# Substitutions in a helical minibinder against a DUF2161 phosphodiesterase

The starting binder covers a leucine-rich helical surface, bordered by charged side chains, on a bacterial DUF2161 domain-containing phosphodiesterase. Nothing here is measured: all structures and outcomes are computed.

Target sequence: MPLESDLYPPVKALLESQGYVVKGEVAHCDVVGVRDDGPPVIVELKRAFNLGLLLQGVDRLALTDTVYLGIGRIPKQSKEIRGLCRRLGLGLIVVTGQRAEVLLDPAPYAPRKNKRKVGRLLGEHARRVGDPNLGGSSTKVPMMTSYRQEAVRCAELLRAGPMKLAQMRASADVPNAAKILQKDYYGWFERVERGTYALTPAGLTGIARYTEPSVSAAGS

Starting binder, 63 residues: EEEEEREEARREYEKYLEIADAIREIYPEMMPSGDDPDVRFLRKIYEEAVREVRRLRAKERRR

In silico complex, binder last:
Amino acid sequence: MPLESDLYPPVKALLESQGYVVKGEVAHCDVVGVRDDGPPVIVELKRAFNLGLLLQGVDRLALTDTVYLGIGRIPKQSKEIRGLCRRLGLGLIVVTGQRAEVLLDPAPYAPRKNKRKVGRLLGEHARRVGDPNLGGSSTKVPMMTSYRQEAVRCAELLRAGPMKLAQMRASADVPNAAKILQKDYYGWFERVERGTYALTPAGLTGIARYTEPSVSAAGS
Amino acid sequence: EEEEEREEARREYEKYLEIADAIREIYPEMMPSGDDPDVRFLRKIYEEAVREVRRLRAKERRR
């Protein structure tokens, strides 16, 4: 297992190869590179991607736009981590062995700084029933992911009965239906014949939590 | 003085909110753990960030 200190030499070498003069442990930053009269590059190092590393990176954006997070292994969730870094305006470097590789450069993607979003998040928290211990239920609607969003769409198509995979893939809302049905993380789907899928009982009941219906009498 | 402490607490938790908001924008609704490995990793980070927002918000509103 590489130590966090083992990440510095490869990152230093990477930045030096790009013309930076690199020093470590400068002004509480793990790595600082300077080149010409340009802005500094800051790299924060951690063995693994976590909230503490993200916080350090966000803090450093007050000093320069060019901030990378450096991690000691390629994570399985690389696409998701790069998406998060991109949304936050952070770059990403991975160190494997003695080599550092840039997975993402910082870009001027500033999520809309929206003070109302702060109020909305806190409002959603405030609107929760004051006691989350009601009846031992998991109490909150689970957070939707891109997999779950697509899985719910697949399940909605299948609510009316079995459907061929080809028909599901033709839907603009579910281009990845094959992957969704193959992964089947929640046990919602079953293959009833070649190329044809149906909802399981778990699928029918499970999606209710994410598709809370308008209970207006829609002629159910 | 108390107002300054409240504003400092607010500035502190805004960093966690930015991270949580970024995760919500990428994954608008998150899954229970264990069933979707892509979600589990980011969901843990999101929950940590929200916990810090709650802690610092309570500190801000102490009284």
């Amino acid at each position: 297992m590489p130590l966090e200190s083992d990440l510095y030499p490869p990152v230093k070498a990477l930045l030096e190869s790009q013309g930076y003069v690199v020093k470590g442990e400068v002004a509480h930053c793990d790595v600082v590179g300077v080149r010409d009269d340009g802005p500094p590059v800051i790299v924060e190092l951690k063995r693994a991607f976590n909230l503490g590393l993200l916080l350090q990176g966000v803090d450093r954006l007050a000093l320069t736009d060019t901030v990378y997070l450096g991690i000691g292994r390629i994570p399985k969730q690389s696409k998701e981590i790069r998406g998060l870094c991109r949304r936050l305006g952070l770059g990403l470097i991975v160190v494997t062995g003695q080599r550092a590789e840039v997975l993402l450069d910082p870009a001027p993607y500033a999520p809309r700084k929206n003070k109302r979003k702060v109020g909305r998040l806190l409002g959603e928290h405030a609107r929760r029933v004051g006691d989350p211990n009601l009846g031992g239920s998991s109490t909150k609607v689970p957070m939707m992911t891109s997999y779950r969003q697509e899985a719910v769409r697949c399940a909605e198509l299948l609510r009316a009965g079995p459907m061929k995979l080809a028909q599901m893939r033709a839907s603009a809302d579910v281009p990845n239906a094959a992957k969704i049905l193959q992964k089947d993380y929640y046990g919602w789907f079953e293959r009833v014949e070649r190329g044809t899928y149906a909802l399981t009982p778990a699928g029918l009941t499970g999606i209710a939590r994410y598709t809370e219906p308008s209970v207006s009498a829609a002629g159910s | 003085e108390e107002e300054e402490e409240r504003e400092e607490a607010r500035r502190e938790y805004e960093k966690y909110l930015e991270i949580a908001d970024a995760i919500r924008e990428i994954y608008p609704e998150m899954m229970p753990s264990g069933d979707d490995p892509d979600v589990r990793f980011l969901r843990k980070i999101y929950e940590e960030a929200v916990r810090e927002v709650r802690r610092l918000r309570a500190k801000e509103r102490r009284r």

The binder's first helix lays Tyr16, Ile19, Ala22 and Ile23 across the target's leucines, and its second contributes Phe41 and Ile45. Each trial modifies the incumbent, the best design so far.

## Trial 1

The binder's isoleucine 26, resting on target Leu84, changes to valine, and aspartate 38, beside target Glu80, to serine. If tested, this pair should come out ahead of the starting design, and it becomes the incumbent.

The binder shifts, leaving Val26 grazing the target's Gly83, Leu84 and Arg87, while Ser38 hydrogen-bonds to Glu80. Relief of repulsion between two carboxylates is a plausible cause, although neither substitution is isolated.

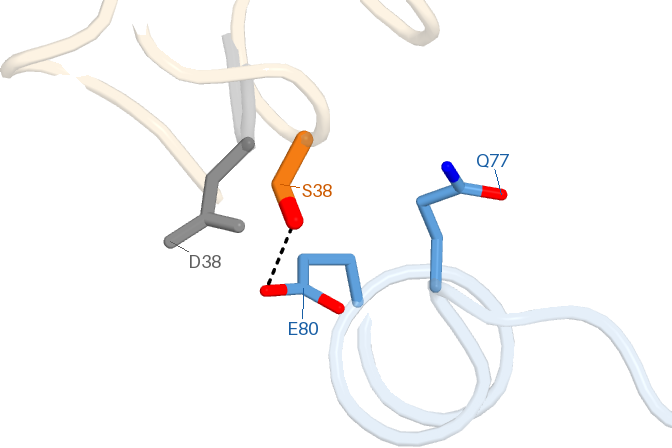
Aspartate 38 to serine near target Gln77 and Glu80, with the old side chain gray, the new one orange and target residues blue. In every panel, a dashed line is a polar contact in that particular model; the text follows the consensus of the predictions, so the two can differ.

## Trial 2

Binder tyrosine 46, which has no stable target contact, changes to phenylalanine. The predicted interaction suffers, and the incumbent stays.

The variant cannot be placed reliably on the target. Only a hydroxyl is removed, and the contacts do not explain the loss.

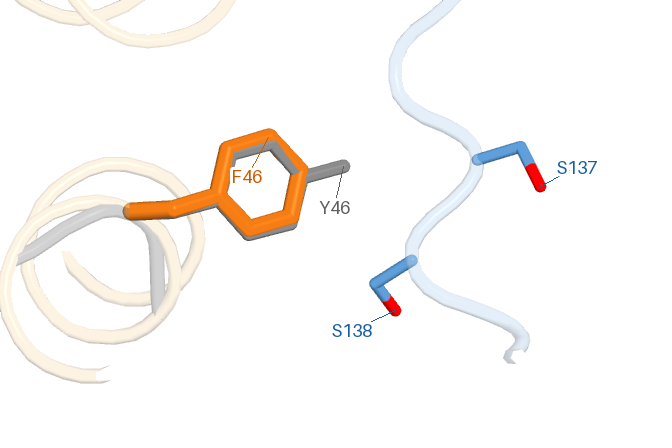
Tyrosine 46 to phenylalanine, with target Ser137 and Ser138.

## Trial 3

The binder changes lysine 15 to leucine, methionine 31 to isoleucine and leucine 42 to asparagine. Lys15 lies against the target's Leu55 and Val58 and forms a salt bridge with Asp59; Leu42 touches target Glu80, and Met31 has no regular partner. Carrying all three, the modelled complex appears much less stable than the incumbent's.

No dependable binding mode emerges. Leucine cannot pair with Asp59 and asparagine offers less nonpolar surface, so either could contribute.

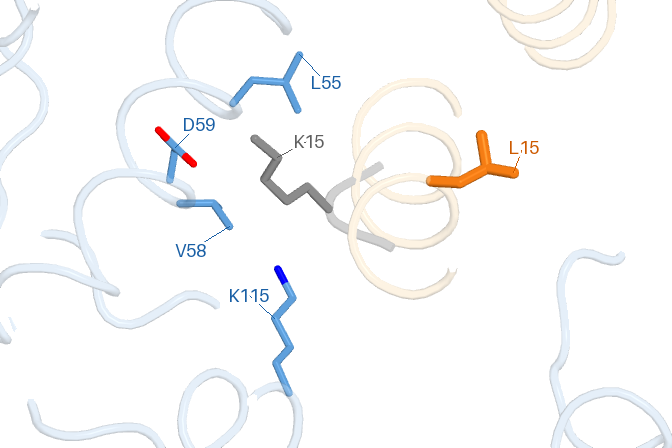
Lysine 15 to leucine, with target Leu55, Val58 and Asp59.

## Trial 4

Consider binder glutamate 25 to phenylalanine, phenylalanine 41 to tyrosine and alanine 49 to aspartate. On the target, Glu25 brushes Arg87 and Tyr109, Phe41 sits against Phe49, Gln77 and Ile81, and Ala49 meets Leu51. The combination is predicted to worsen binding greatly.

Its placement is uncertain. A hydroxyl and a carboxylate at largely nonpolar contacts may be costly to shield from water.

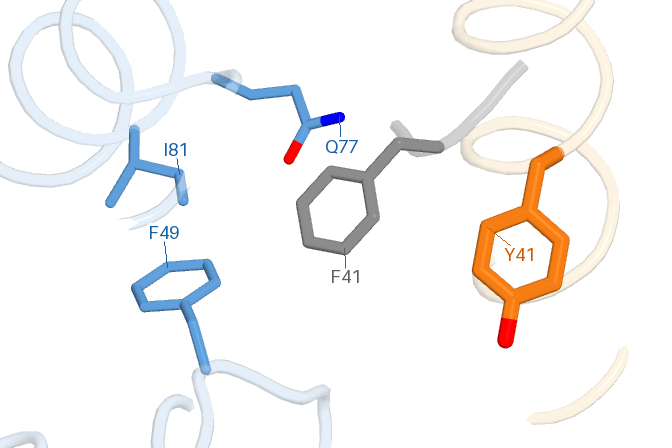
Phenylalanine 41 to tyrosine, with target Phe49, Gln77 and Ile81.

## Trial 5

The substitutions are binder arginine 43 to phenylalanine and glutamate 47 to aspartate, in the second helix and without lasting target contacts. Predicted affinity falls sharply.

No convincing pose results, and lost contacts offer no explanation. Aspartate favors helices less than glutamate does, which may matter.

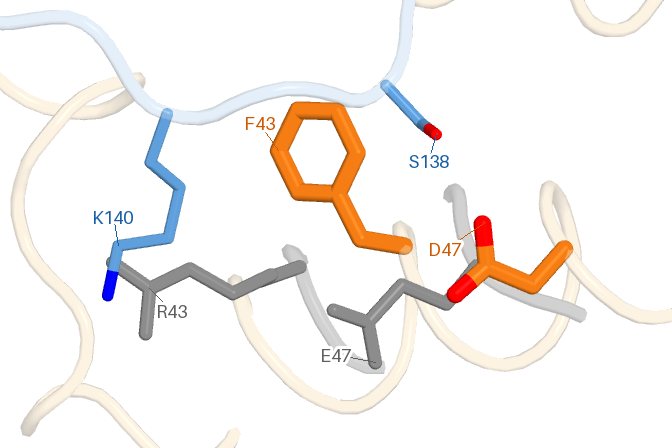
Arginine 43 to phenylalanine and glutamate 47 to aspartate, with target Ser138 and Lys140.

## Trial 6

The binder changes glutamate 14 to arginine, methionine 31 to glycine and isoleucine 45 to leucine. Only Ile45 consistently touches the target, at Phe49 and Leu51. If tested, this variant should fall far behind the incumbent.

Its position is unresolved. Glycine could loosen the first helix, but the three effects cannot be separated.

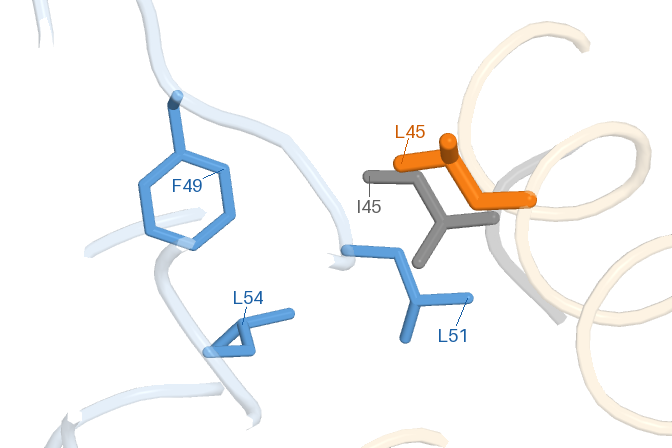
Isoleucine 45 to leucine, with target Phe49, Leu51 and Leu54.

## Trial 7

Binder tyrosine 27, lying against target Glu80, changes to histidine. The computed interaction suffers severely.

The complex has no reliable arrangement. The smaller imidazole ring may be unable to replace tyrosine's phenol group.

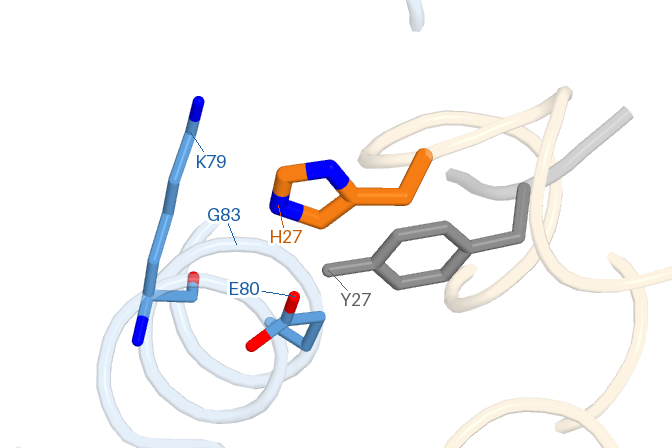
Tyrosine 27 to histidine, with target Lys79, Glu80 and Gly83.

## Trial 8

The binder changes tyrosine 16 to glutamate, leucine 17 to glutamate and glutamate 25 to lysine. Tyr16 covers the target's Leu51 and Leu55, Leu17 has no steady partner, and Glu25 lightly touches target Arg87 and Tyr109. Carrying these substitutions, the predicted complex appears far less stable.

Docking is inconclusive. A charge in place of the ring covering two leucines is a likely liability, as is a lysine near Arg87.

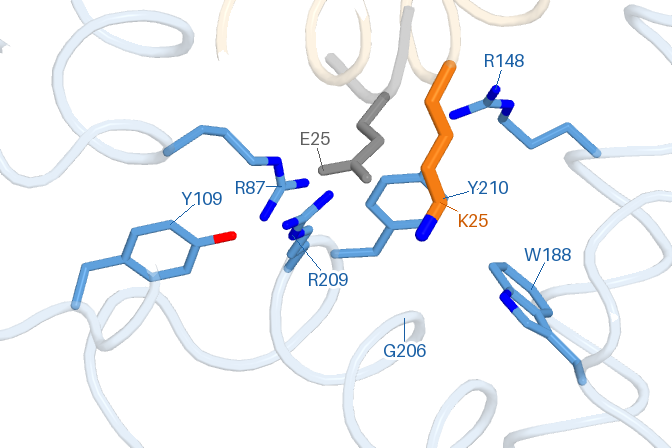
Glutamate 25 to lysine, with target residues including Arg87 and Tyr109.

## Trial 9

Consider binder valine 26 to aspartate and alanine 49 to isoleucine. Val26 skims the target's Gly83, Leu84 and Arg87, while Ala49 rests on Leu51. Together they are expected to worsen binding.

The pose is uncertain. Aspartate may be too polar beside Leu84, or isoleucine too bulky against Leu51.

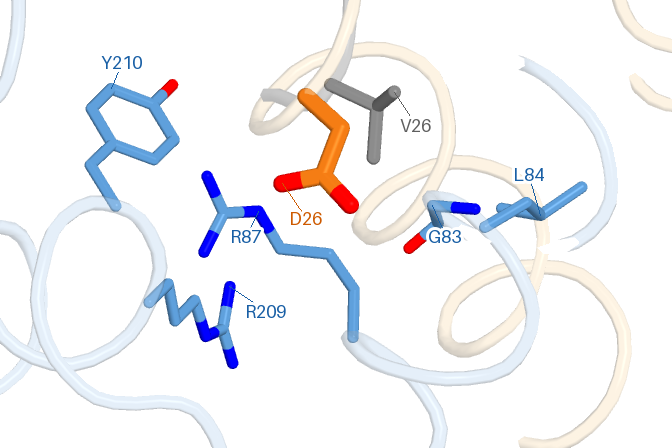
Valine 26 to aspartate, with target residues including Gly83, Leu84 and Arg87.

## Trial 10

The binder changes proline 28 to aspartate, proline 32 to aspartate and isoleucine 45 to leucine. Neither proline steadily contacts the target; Ile45 meets its Phe49 and Leu51. Predicted affinity rises substantially, and this variant becomes the incumbent.

The binder repositions. Leu45 retains only Leu51, and neither aspartate finds a stable partner. Binder Glu29 gains a salt bridge to target Arg87, and binder Met30 packs against target Lys79. Less favorably, binder Ser38 loses its earlier hydrogen bond and packing with target Glu80, and binder Glu12 approaches the like-charged target Asp59.

Prolines lack a backbone amide hydrogen, so replacing them may let the end of the first helix settle differently. Leu45 also appears in trial 6, so that loss probably reflects its companions or the surrounding sequence.

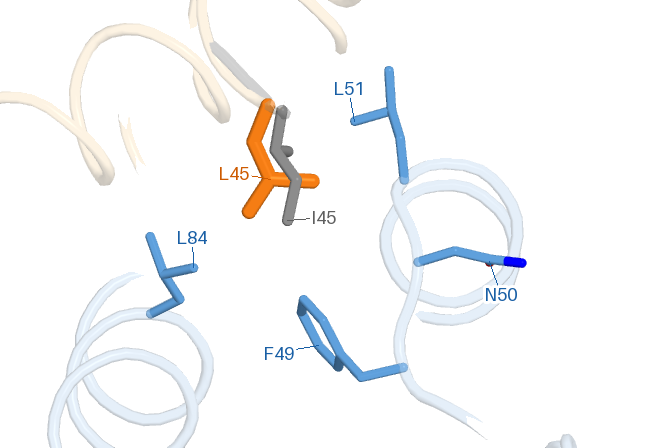
Isoleucine 45 to leucine, with target Phe49, Asn50, Leu51 and Leu84.

## Trial 11

Binder tyrosine 27, now without a consistent target contact, changes to phenylalanine. If tested, it should come out far behind the incumbent.

Phe27 reaches target Tyr185 in a shifted pose. Binder Val26 gains target Arg87, and binder Ser38 trades a backbone hydrogen bond to target Glu80 for its earlier contacts there. However, target Lys79 loses both packing with binder Met30 and a salt bridge with binder Asp35. Histidine and phenylalanine both lack tyrosine's hydroxyl, which may help position this region.

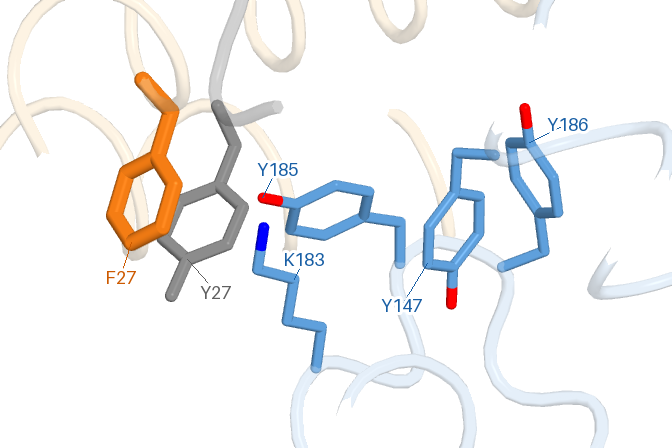
Tyrosine 27 to phenylalanine, with target Tyr147, Lys183, Tyr185 and Tyr186.

## Trial 12

The binder changes lysine 15 to arginine, arginine 24 to lysine and phenylalanine 41 to leucine. On the target, Lys15 engages Leu55, Val58 and Asp59, Arg24 grazes Tyr186, and Phe41 touches Phe49, Gln77, Glu80 and Ile81. The modelled interaction suffers heavily.

In the altered pose, Arg15 preserves the salt bridge, Lys24 has no steady contact, and Leu41 keeps only Ile81. Losing the ring's broad packing is a likely cause, though it is not isolated.

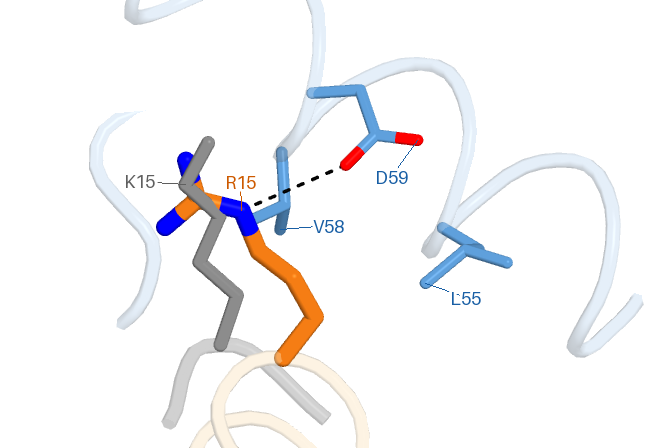
Lysine 15 to arginine, with target Leu55, Val58 and Asp59.

## Trial 13

Binder alanine 22, set against target Leu88, changes to phenylalanine. Carrying this substitution, the computed complex appears much less stable.

No credible pose is found. There is probably too little room for a ring where the helix approaches the target so closely.

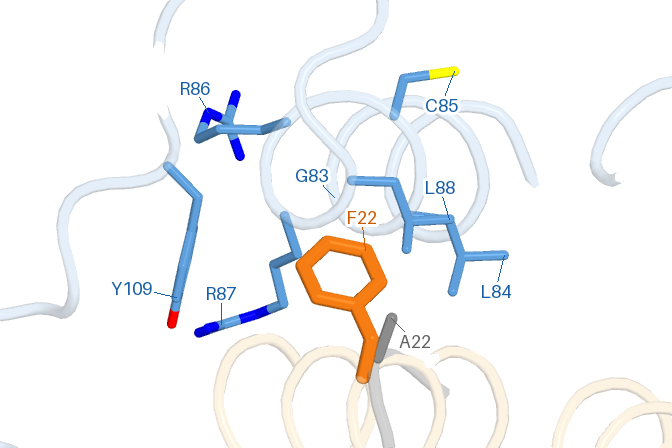
Alanine 22 to phenylalanine, with target residues including Leu84, Arg87 and Leu88.

## Trial 14

Consider binder methionine 31 to isoleucine and aspartate 32 to glutamate, neither position having a persistent target contact. The pair is predicted to leave binding about the same, and the incumbent is retained.

The pose moves, but neither new residue engages the target. Preserving nonpolar character at 31 and negative charge at 32 may be sufficient here.

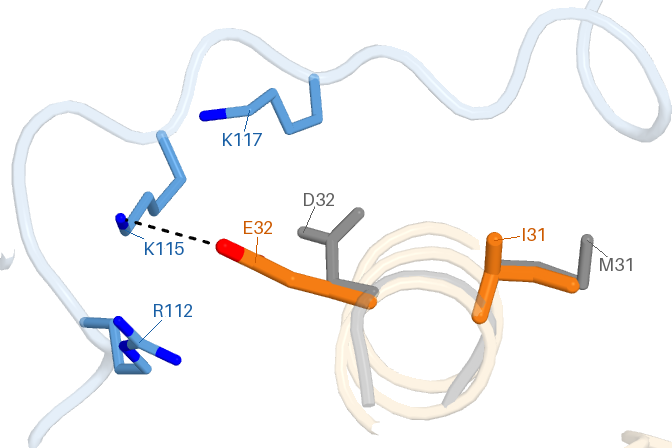
Methionine 31 to isoleucine and aspartate 32 to glutamate, with target Arg112, Lys115 and Lys117.

## Trial 15

The substitution is binder alanine 49 to arginine, at a light contact with target Leu51. Predicted affinity drops steeply.

The binder cannot be placed with confidence. Aspartate, isoleucine and arginine all appear here in losing variants, suggesting a need for a small residue, although only arginine is tried alone.

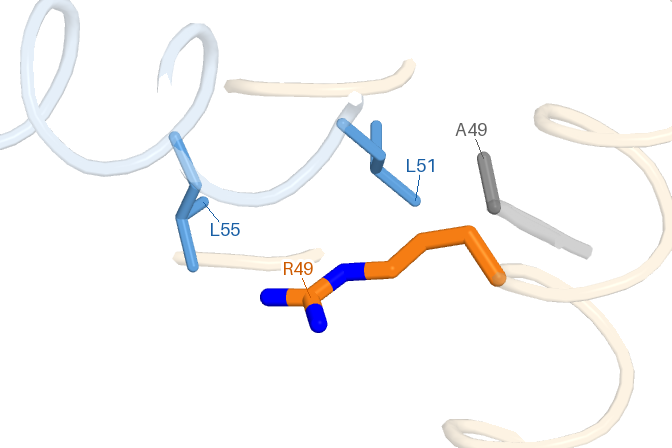
Alanine 49 to arginine, with target Leu51 and Leu55.

## Trial 16

Binder arginine 43, still without a steady partner, changes to phenylalanine. If tested, it should come out ahead, and it becomes the incumbent.

Phe43 nestles against the target's Met144, Tyr147 and Tyr185, a patch chemically suited to an aromatic ring. As the pose shifts, binder Asp28 hydrogen-bonds to target Ser146, and binder Met31 reaches target Asn176 and Lys179. The contrast with trial 5 may reflect the accompanying Asp47 there, or the pose adopted since trial 10.

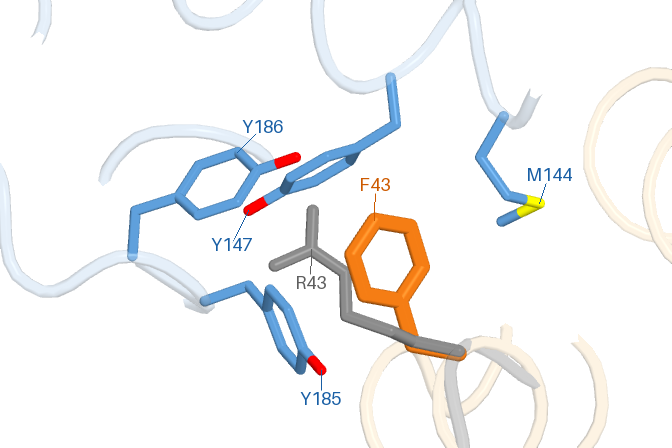
Arginine 43 to phenylalanine, with target Met144, Tyr147, Tyr185 and Tyr186.

## Trial 17

The binder changes valine 26 to alanine, phenylalanine 41 to tyrosine and phenylalanine 43 to leucine. On the target, Val26 contacts Gly83 and Leu84, Phe41 contacts Phe49, Gln77, Glu80 and Ile81, and Phe43 occupies its new patch. The predicted interaction suffers greatly.

No reliable pose remains. Two nonpolar side chains shrink and another gains a hydroxyl; any of these could disrupt packing.

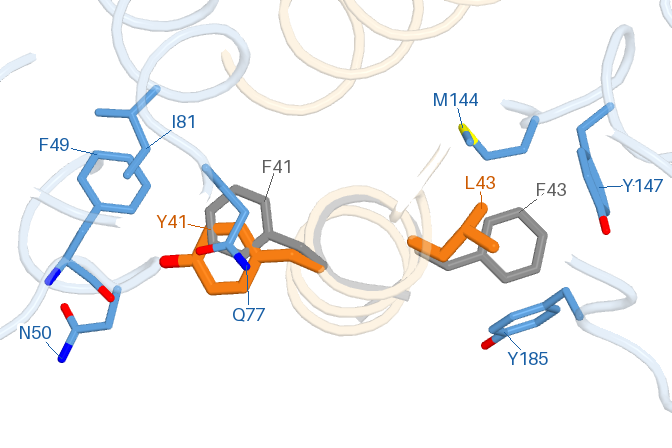
Phenylalanine 41 to tyrosine and phenylalanine 43 to leucine, with target residues including Phe49, Ile81, Met144 and Tyr147.

## The resulting design

The best design comes from trial 16 and carries Val26, Asp28, Asp32, Ser38, Phe43 and Leu45. Its interface is modelled with confidence, and its predicted binding is far better than that of the start.

Final binder: EEEEEREEARREYEKYLEIADAIREVYDEMMDSGDDPSVRFLFKLYEEAVREVRRLRAKERRR

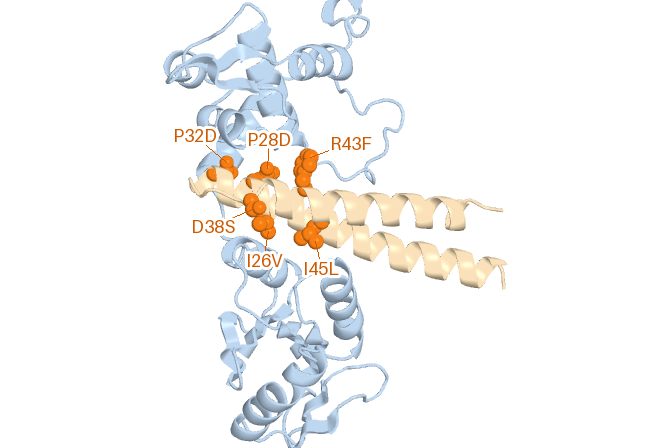
The whole final complex, with the target pale blue, the binder pale orange and side chains differing from the start as orange spheres.

## What the predictions favor

The predictions favor nonpolar coverage of the target's Leu51, Leu55, Leu84 and Leu88 by binder Tyr16, Ile19, Ile23, Val26 and Leu45, with small alanines at 22 and 49. Binder Phe41 suits the target's Phe49 and Ile81. A second patch, around target Met144, Tyr147 and Tyr185, takes binder Phe43, Tyr27 and Val39. Binder Tyr46 ultimately hydrogen-bonds to the backbone of target Met143, and binder Glu47 to target Tyr185.

At the rim, the favored design pairs opposite charges: binder Lys15, Glu25, Asp35 and Asp36 meet target Asp59, Arg87, Lys79 and Lys183, respectively. It also has a neutral residue at 38 and acidic residues replacing the prolines at 28 and 32, although these substitutions are assessed only in combinations.

The clearest changes to avoid are bulk at binder positions 22 and 49 and removal of the tyrosine hydroxyls at 27 and 46. Combined substitutions also argue, less directly, against replacing Phe41 or placing charges on the leucine-rich surface.